Mutating a nanobody against an anti-anti-sigma factor

The starting design was a nanobody that lay against the helices of an anti-anti-sigma factor from Jatrophihabitans endophyticus, using its framework as well as its loops.

The target sequence: MPPYPSLDPPRRFVLDPEIAEGDVDGDGVRVARVGGELDYVVTPRLRGDLLDRVDGAATLVLDLSEVTLLSAAAMEMLLAVDVLGTARGCEVRIVAGTRAVRRPLTLTGLDERLRLFDSLDAARRG

The starting nanobody: QVKLEESGGGLVQAGGSLRLSCAASERLNDDDEVAWFRQAPGAEREFVAVINLNDGKAYYADSVKGRFTISRDNAKVTVYLQMNNLKREDTAVYFCAVIKTSDRRAGFRPKAYWGQGTQVTVSS

This is the structural model for those sequences.
Amino acid sequence: MPPYPSLDPPRRFVLDPEIAEGDVDGDGVRVARVGGELDYVVTPRLRGDLLDRVDGAATLVLDLSEVTLLSAAAMEMLLAVDVLGTARGCEVRIVAGTRAVRRPLTLTGLDERLRLFDSLDAARRG
Amino acid sequence: QVKLEESGGGLVQAGGSLRLSCAASERLNDDDEVAWFRQAPGAEREFVAVINLNDGKAYYADSVKGRFTISRDNAKVTVYLQMNNLKREDTAVYFCAVIKTSDRRAGFRPKAYWGQGTQVTVSS
Repeated sequence: MPPYPSLDPPRRFVLDPEIAEGDVDGDGVRVARVGGELDYVVTPRLRGDLLDRVDGAATLVLDLSEVTLLSAAAMEMLLAVDVLGTARGCEVRIVAGTRAVRRPLTLTGLDERLRLFDSLDAARRG
Repeated sequence: QVKLEESGGGLVQAGGSLRLSCAASERLNDDDEVAWFRQAPGAEREFVAVINLNDGKAYYADSVKGRFTISRDNAKVTVYLQMNNLKREDTAVYFCAVIKTSDRRAGFRPKAYWGQGTQVTVSS
């Protein structure tokens, strides 16, 4: 039985471990699914979790299809993960197929810097 | 290999300014990016700013937007971080990193080269 966390995060944060055993496919692609509201409270822990998934993968696909709110803190976290991931030899691809995710990225201009895809299938193909 | 040297750190009062420099041992390529990170004692290294050397487009961590400006010289040997309106939470060791996209081959990922860091301390 895993230890209980000291405090559960709000329902607005879910790091979905949809990645199967072995996490990385034959092309070195790992998928991490994230859902809920991504605000400043949850982003520090999420950043660390995502950077852990960068290690050992040639490509990390961040599937944000279930994200309902993408705060400024979360957008900064995505940029930081992208820059640090690249520095470690891991390309980061982001599934941003919903308005809740795409609109704030467009308004801030981060859509021009991050590698965005409309679907998981598109992100897997690159 | 590219060697990087940070300078310009020091002790400054809150509300003050500093300019950090990141000097490369050789001219950097147009497709390269340079990023600044910082690390406070006991904390993980935190993204601060990144600039694309070709077009000069820059992106910032939310905590520093409007106060910090990253820029590059015309010779693309030195990148600067102008830090204004400094706060106590800006106290950290600041590192620059060059992300070499010009070394990219088909199927290879870009690599980063890091400096050794320069201390910035903001006092009340």

Numbering runs sequentially along each chain, not by an antibody scheme. Every structure and every effect on binding here was computed, not measured.

The binder's framework residues Phe37, Phe47 and Trp114 covered a hydrophobic patch formed by target Leu79, Ala80, Val83 and Leu84. Binder Glu33, Glu44 and Lys57 made salt bridges to target Arg113, Arg47 and Glu112, respectively, while CDR3 rested near target Thr86. This design was the first template, meaning the best so far, against which a trial was judged.

The first trial made two mutations in CDR3, R104H and P110G. Binder Arg104 had no stable contact, and Pro110 leaned on target Thr86. As a result of the pair, predicted affinity increased, and the variant became the template. His104 stayed free and Gly110 only grazed the target, but binder Phe108 now reached target Thr86 and Cys90. A more flexible backbone may have let the loop settle.

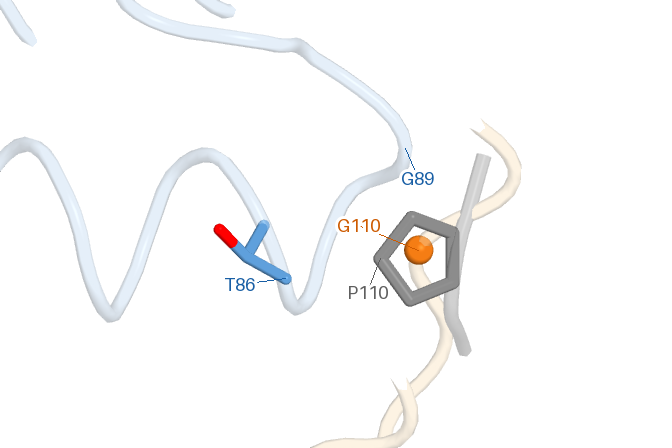
P110G near target Thr86 and Gly89, with the old side chain gray, the new one orange and target residues blue. Here and below, any dashes link polar atoms that lie close in one sampled model; the discussion ignores those that don't recur across predictions.

Trial 2 combined K100D, F108G and G110P. Binder Lys100 had no lasting partner, Phe108 lay across target Thr86 and Gly89 through Glu91, and Gly110 brushed Thr86 and Gly89. The variant's modelled engagement likely remained steady, so the template stayed. Gly108 touched nothing, while Pro110 took over much of the ring's surface, perhaps offsetting the loss.

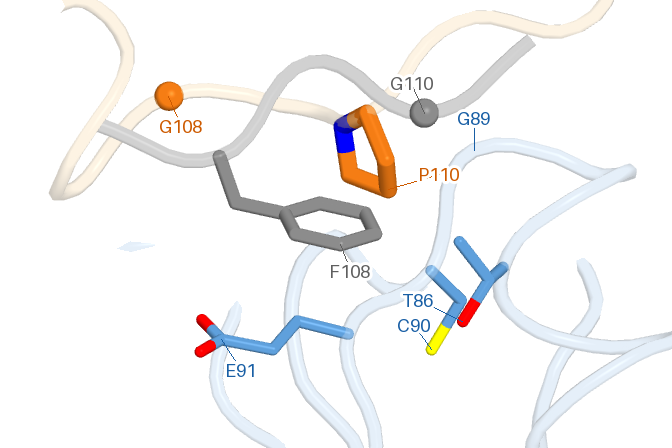
G110P and F108G with target Thr86, Gly89, Cys90 and Glu91.

Trial 3 paired E33S with G110R, replacing the CDR1 partner of target Arg113 and the glycine beside target Thr86. Once these were in the sequence, predicted affinity was far lower, and no reliable complex emerged. Serine cannot form a salt bridge, and arginine may have crowded the loop; either could have been responsible.

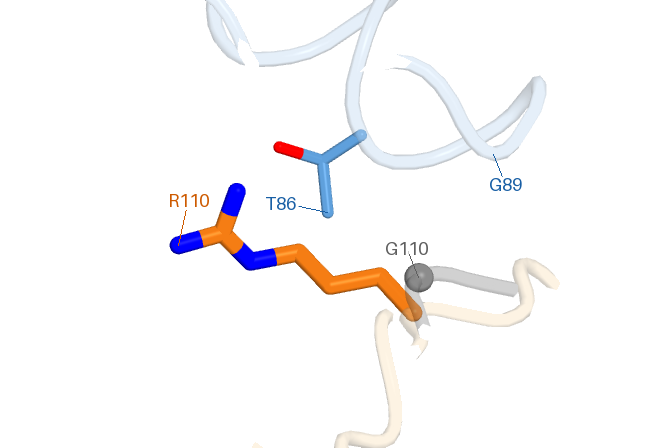
G110R overlaid on the earlier pose, near target Thr86 and Gly89.

Trial 4 brought Y59W, S102G and K111S. In CDR2, Tyr59 sat against target Leu79, Leu110 and Arg113; binder Ser102 was free, and Lys111 skimmed target Thr86 and Ala87. The variant looked like a better binder in the model and became the template. Trp59 kept the same neighbors, and Ser111 made a backbone-to-backbone hydrogen bond with target Thr86. In this design binder Gly110 bonded likewise to target Gly89. Closer backbone pairing plausibly helped, though no mutation was tested alone.

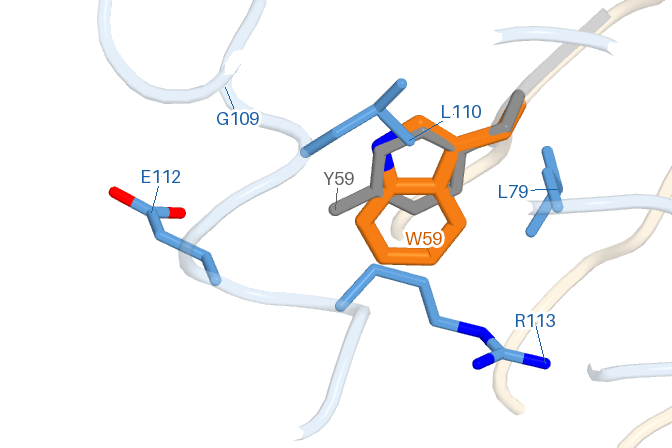
Y59W among target Leu79, Gly109, Leu110, Glu112 and Arg113.

Trial 5 introduced E33R, W59Y and G110Y, at the binder's salt bridge to target Arg113, its ring against target Leu110 and its backbone bond to target Gly89. As a result, computed affinity decreased sharply, and the binder could not be placed with confidence. Arg33 would face another positive charge, and Tyr110 may have been too bulky.

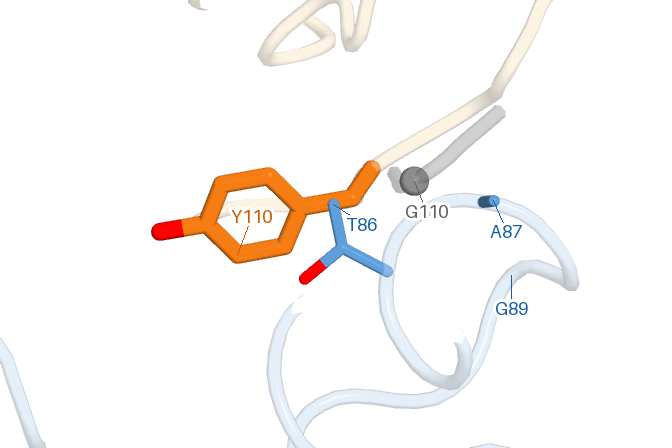
G110Y overlaid on the earlier pose, near target Thr86, Ala87 and Gly89.

Trial 6 tried V50L, F108Y and A112M. Binder Val50 had no regular contact, Phe108 covered the target's loop around Gly89, and Ala112 met target Ala87. Predicted engagement faded greatly. Leu50 reached target Leu79 and Met112 added target Val83, but Tyr108 lost contact and binder Ser111 lost its backbone bond. The added bulk may have pushed CDR3 out of register.

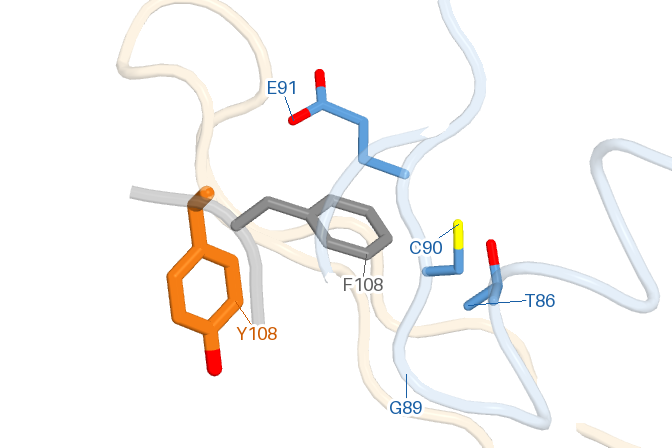
F108Y with target Thr86, Gly89, Cys90 and Glu91.

Trial 7 made I99M, G110L and S111M. Binder Ile99 rested on target Val83 and Thr86, and the other two supplied the backbone bonds. With these in place, expected affinity was much lower. Met99 added target Ala87, but the pose shifted, and the backbone bonds disappeared along with the salt bridge to target Arg47. Extra hydrophobic contact apparently could not compensate.

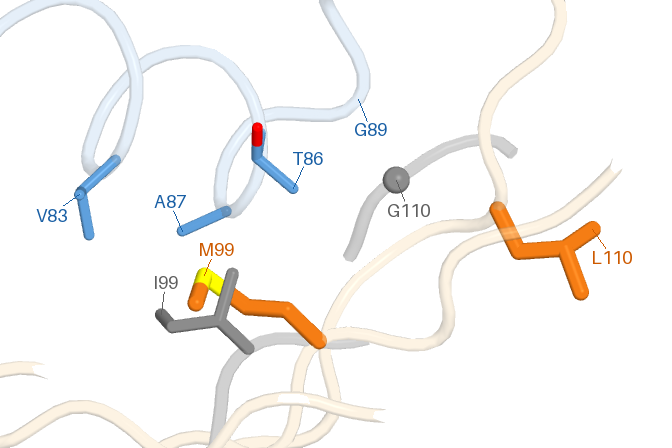
I99M and G110L with target Val83, Thr86, Ala87 and Gly89.

Trial 8 combined F108I, G110K and S111E, changing the ring over target Cys90 and the residues bonded to target Gly89 and Thr86. The variant looked like a far worse binder in the prediction. The binder moved, Ile108 lost contact and the backbone bonds broke. Lys110 ended up near target Arg113, where repulsion probably added to the cost.

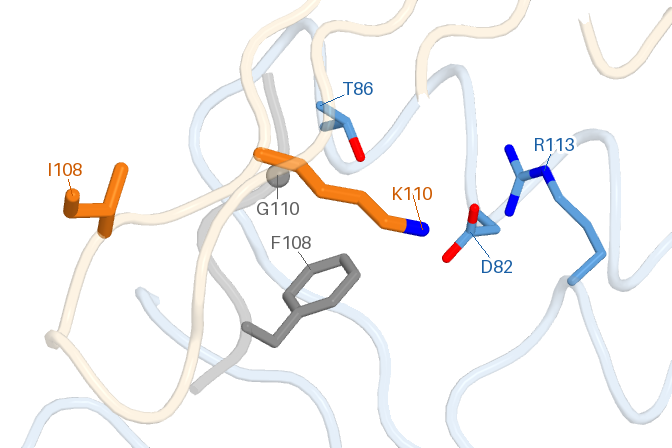
G110K and F108I with target Asp82, Thr86 and Arg113, the old binder overlaid on the new pose.

Trial 9 tested V50N, K100H and S111Y. Binder Val50 had no firm contact, Lys100 grazed target Thr86, and Ser111 bonded to that residue's backbone. As a result of the three, predicted affinity fell steeply, leaving no trustworthy pose. A polar group near the hydrophobic patch or a large ring at binder position 111 could have been the cause.

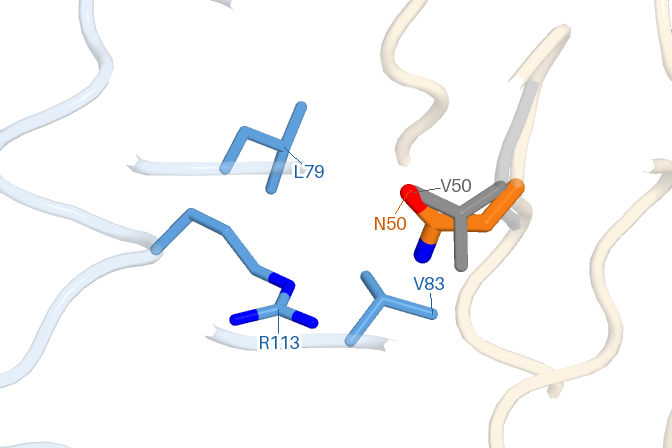
V50N overlaid on the earlier pose, near target Leu79, Val83 and Arg113.

Trial 10 paired W59Y with G110P. Binder Trp59 touched target Leu79, Leu110 and Arg113, and Gly110 bonded to target Gly89. Modelled engagement likely faded. Tyr59 let go of target Leu79, while Pro110 traded the hydrogen bond for packing and seemed to displace binder Phe108. Proline has no backbone NH and restricts the chain, which may have hindered pairing.

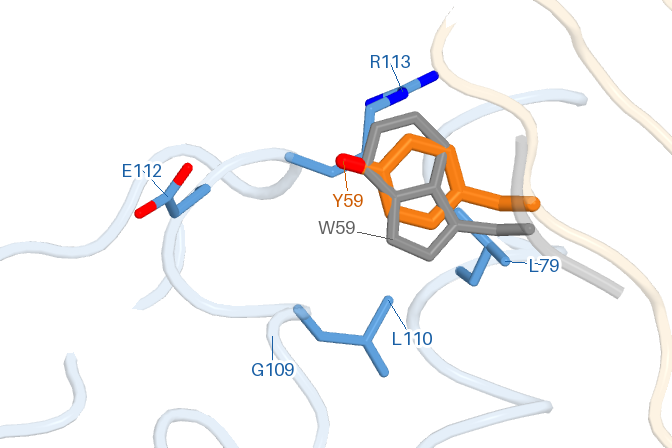
W59Y among target Leu79, Gly109, Leu110, Glu112 and Arg113.

Trial 11 made E33D, F108P and G110V, at the binder residues facing target Arg113, Cys90 and Gly89. Once they were in, predicted affinity was far lower. Asp33 preserved the salt bridge, but the pose shifted, Pro108 and Val110 touched nothing, and Ser111 lost its bond. A stiffened CDR3 seemed the likelier culprit.

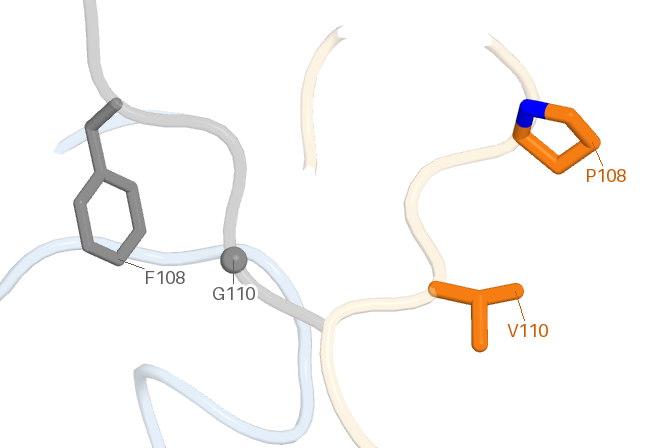
F108P and G110V, with the old binder overlaid on the new pose.

Trial 12 combined K100D and F108E. Binder Lys100 brushed target Thr86, and Phe108 lay over the loop beyond it. The variant looked neither better nor worse in the model, and the template stayed. Glu108 made no stable contact, but binder His104 hydrogen-bonded to target Arg93 and binder Arg109 met target Ala58. Neighbors could apparently stand in for the ring.

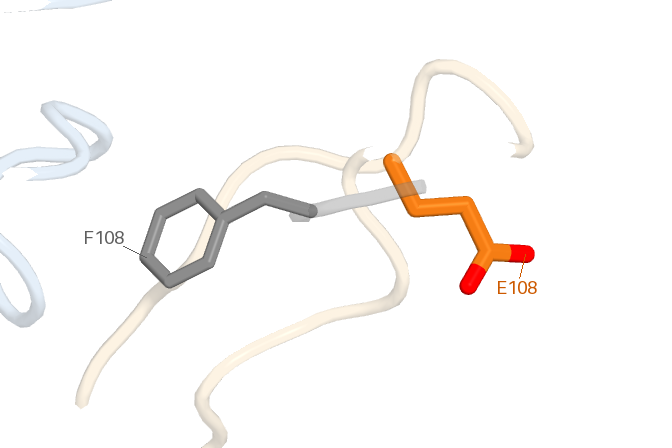
F108E, with the old binder overlaid on the new pose.

Trial 13 paired W59Y with F108K, replacing the binder's rings against target Leu110 and Cys90. As a result, predicted affinity increased, and this variant became the template. Tyr59 kept all of tryptophan's partners. Lys108 found none, but binder Arg109 settled against target Ala58 and Gly89, perhaps using room the ring had vacated. Since W59Y also appeared here, the decline in trial 10 more likely came from its proline.

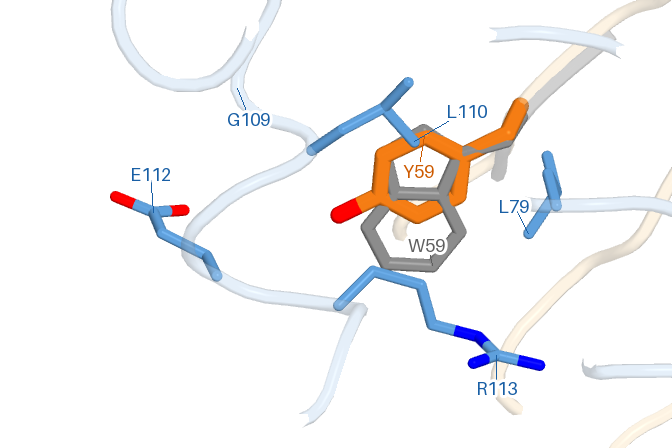
W59Y beside target Leu79, Gly109, Leu110, Glu112 and Arg113.

Trial 14 brought E33D, L53W and G110P. Binder Glu33 paired with target Arg113, Leu53 was free, and Gly110 bonded to target Gly89. The variant's computed engagement likely weakened. Asp33 held the salt bridge and Trp53 touched nothing. Pro110 again gave up the backbone bond, and binder Arg109 left target Gly89, making proline the main suspect.

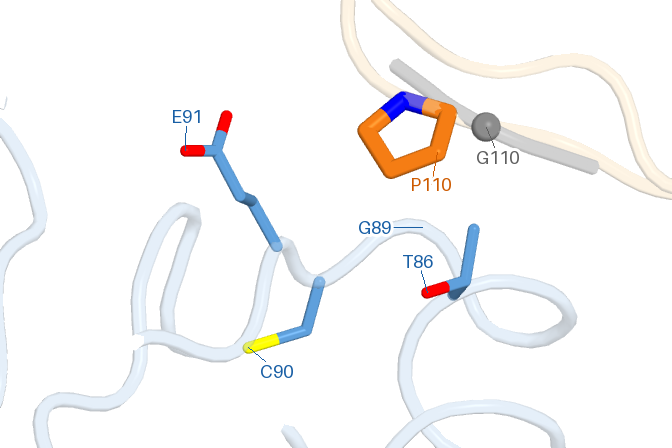
G110P with target Thr86, Gly89, Cys90 and Glu91.

Trial 15 tried Y59V, G110I and A112G, at the binder's contacts with target Leu110, Gly89 and Ala87. With these in the sequence, expected affinity was much lower, and no dependable pose was found. Two side chains shrank away from their partners while a branched one replaced the glycine, so the cause could not be singled out.

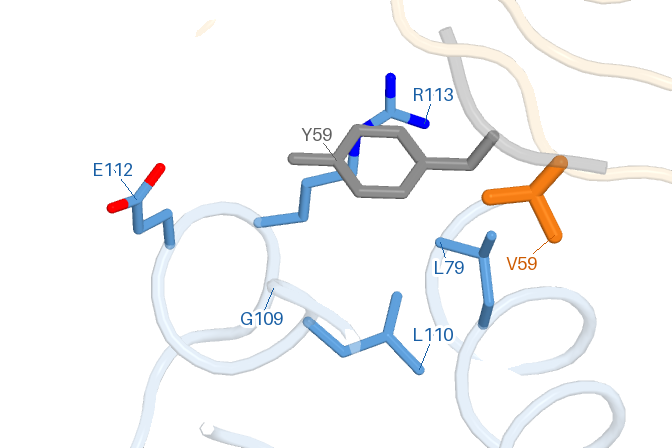
Y59V overlaid on the earlier pose, among target Leu79, Gly109, Leu110, Glu112 and Arg113.

Trial 16 combined V50I, Y59D and G110N. Binder Val50 grazed target Leu79, Tyr59 lay against Leu79, Leu110 and Arg113, and Gly110 bonded to target Gly89. The variant looked about as good as the template in the prediction and did not replace it. In a shifted pose, Ile50 packed against target Leu79 and Arg113, and Asp59 formed a salt bridge with that arginine. These gains may have balanced the loss of the ring and of Gly110's bond.

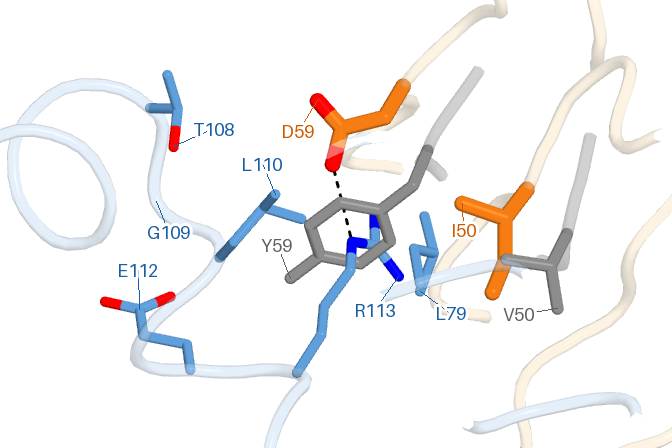
Y59D and V50I with target Leu79, Thr108, Gly109, Leu110, Glu112 and Arg113.

The best design overall came from trial 13. It carried S102G, R104H, F108K, P110G and K111S, all in CDR3, and was predicted to bind far better than the start, with a confidently modelled interface.

Its sequence: QVKLEESGGGLVQAGGSLRLSCAASERLNDDDEVAWFRQAPGAEREFVAVINLNDGKAYYADSVKGRFTISRDNAKVTVYLQMNNLKREDTAVYFCAVIKTGDHRAGKRGSAYWGQGTQVTVSS

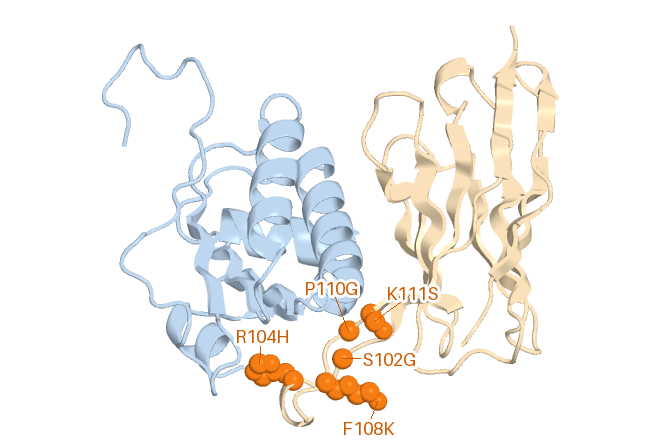
The final complex, with the target pale blue, the binder pale orange and side chains that differ from the start as orange spheres.

What the predictions favored against this target was a hydrophobic center with complementary charges around it. Binder Phe37, Phe47, Ile99 and Trp114 covered the target helix from Leu79 to Leu84, while Glu44 and Lys57 paired with target Arg47 and Glu112; of these, only Ile99 was ever varied. Near target Arg113, the better designs kept an acid at binder position 33 and an aromatic ring at 59, although aspartate at 59 was tolerated alongside other mutations.

In CDR3, the predictions favored small residues, Gly110, Ser111 and Ala112, with the first two pairing backbones with target Gly89 and Thr86. Binder position 108 needed no ring, and lysine there accompanied packing by Arg109. They argued against bulk at binder positions 110 to 112, proline at 110 once the backbone bonds had formed, and positive charge facing target Arg113, though all of these lessons came from mutations made in groups.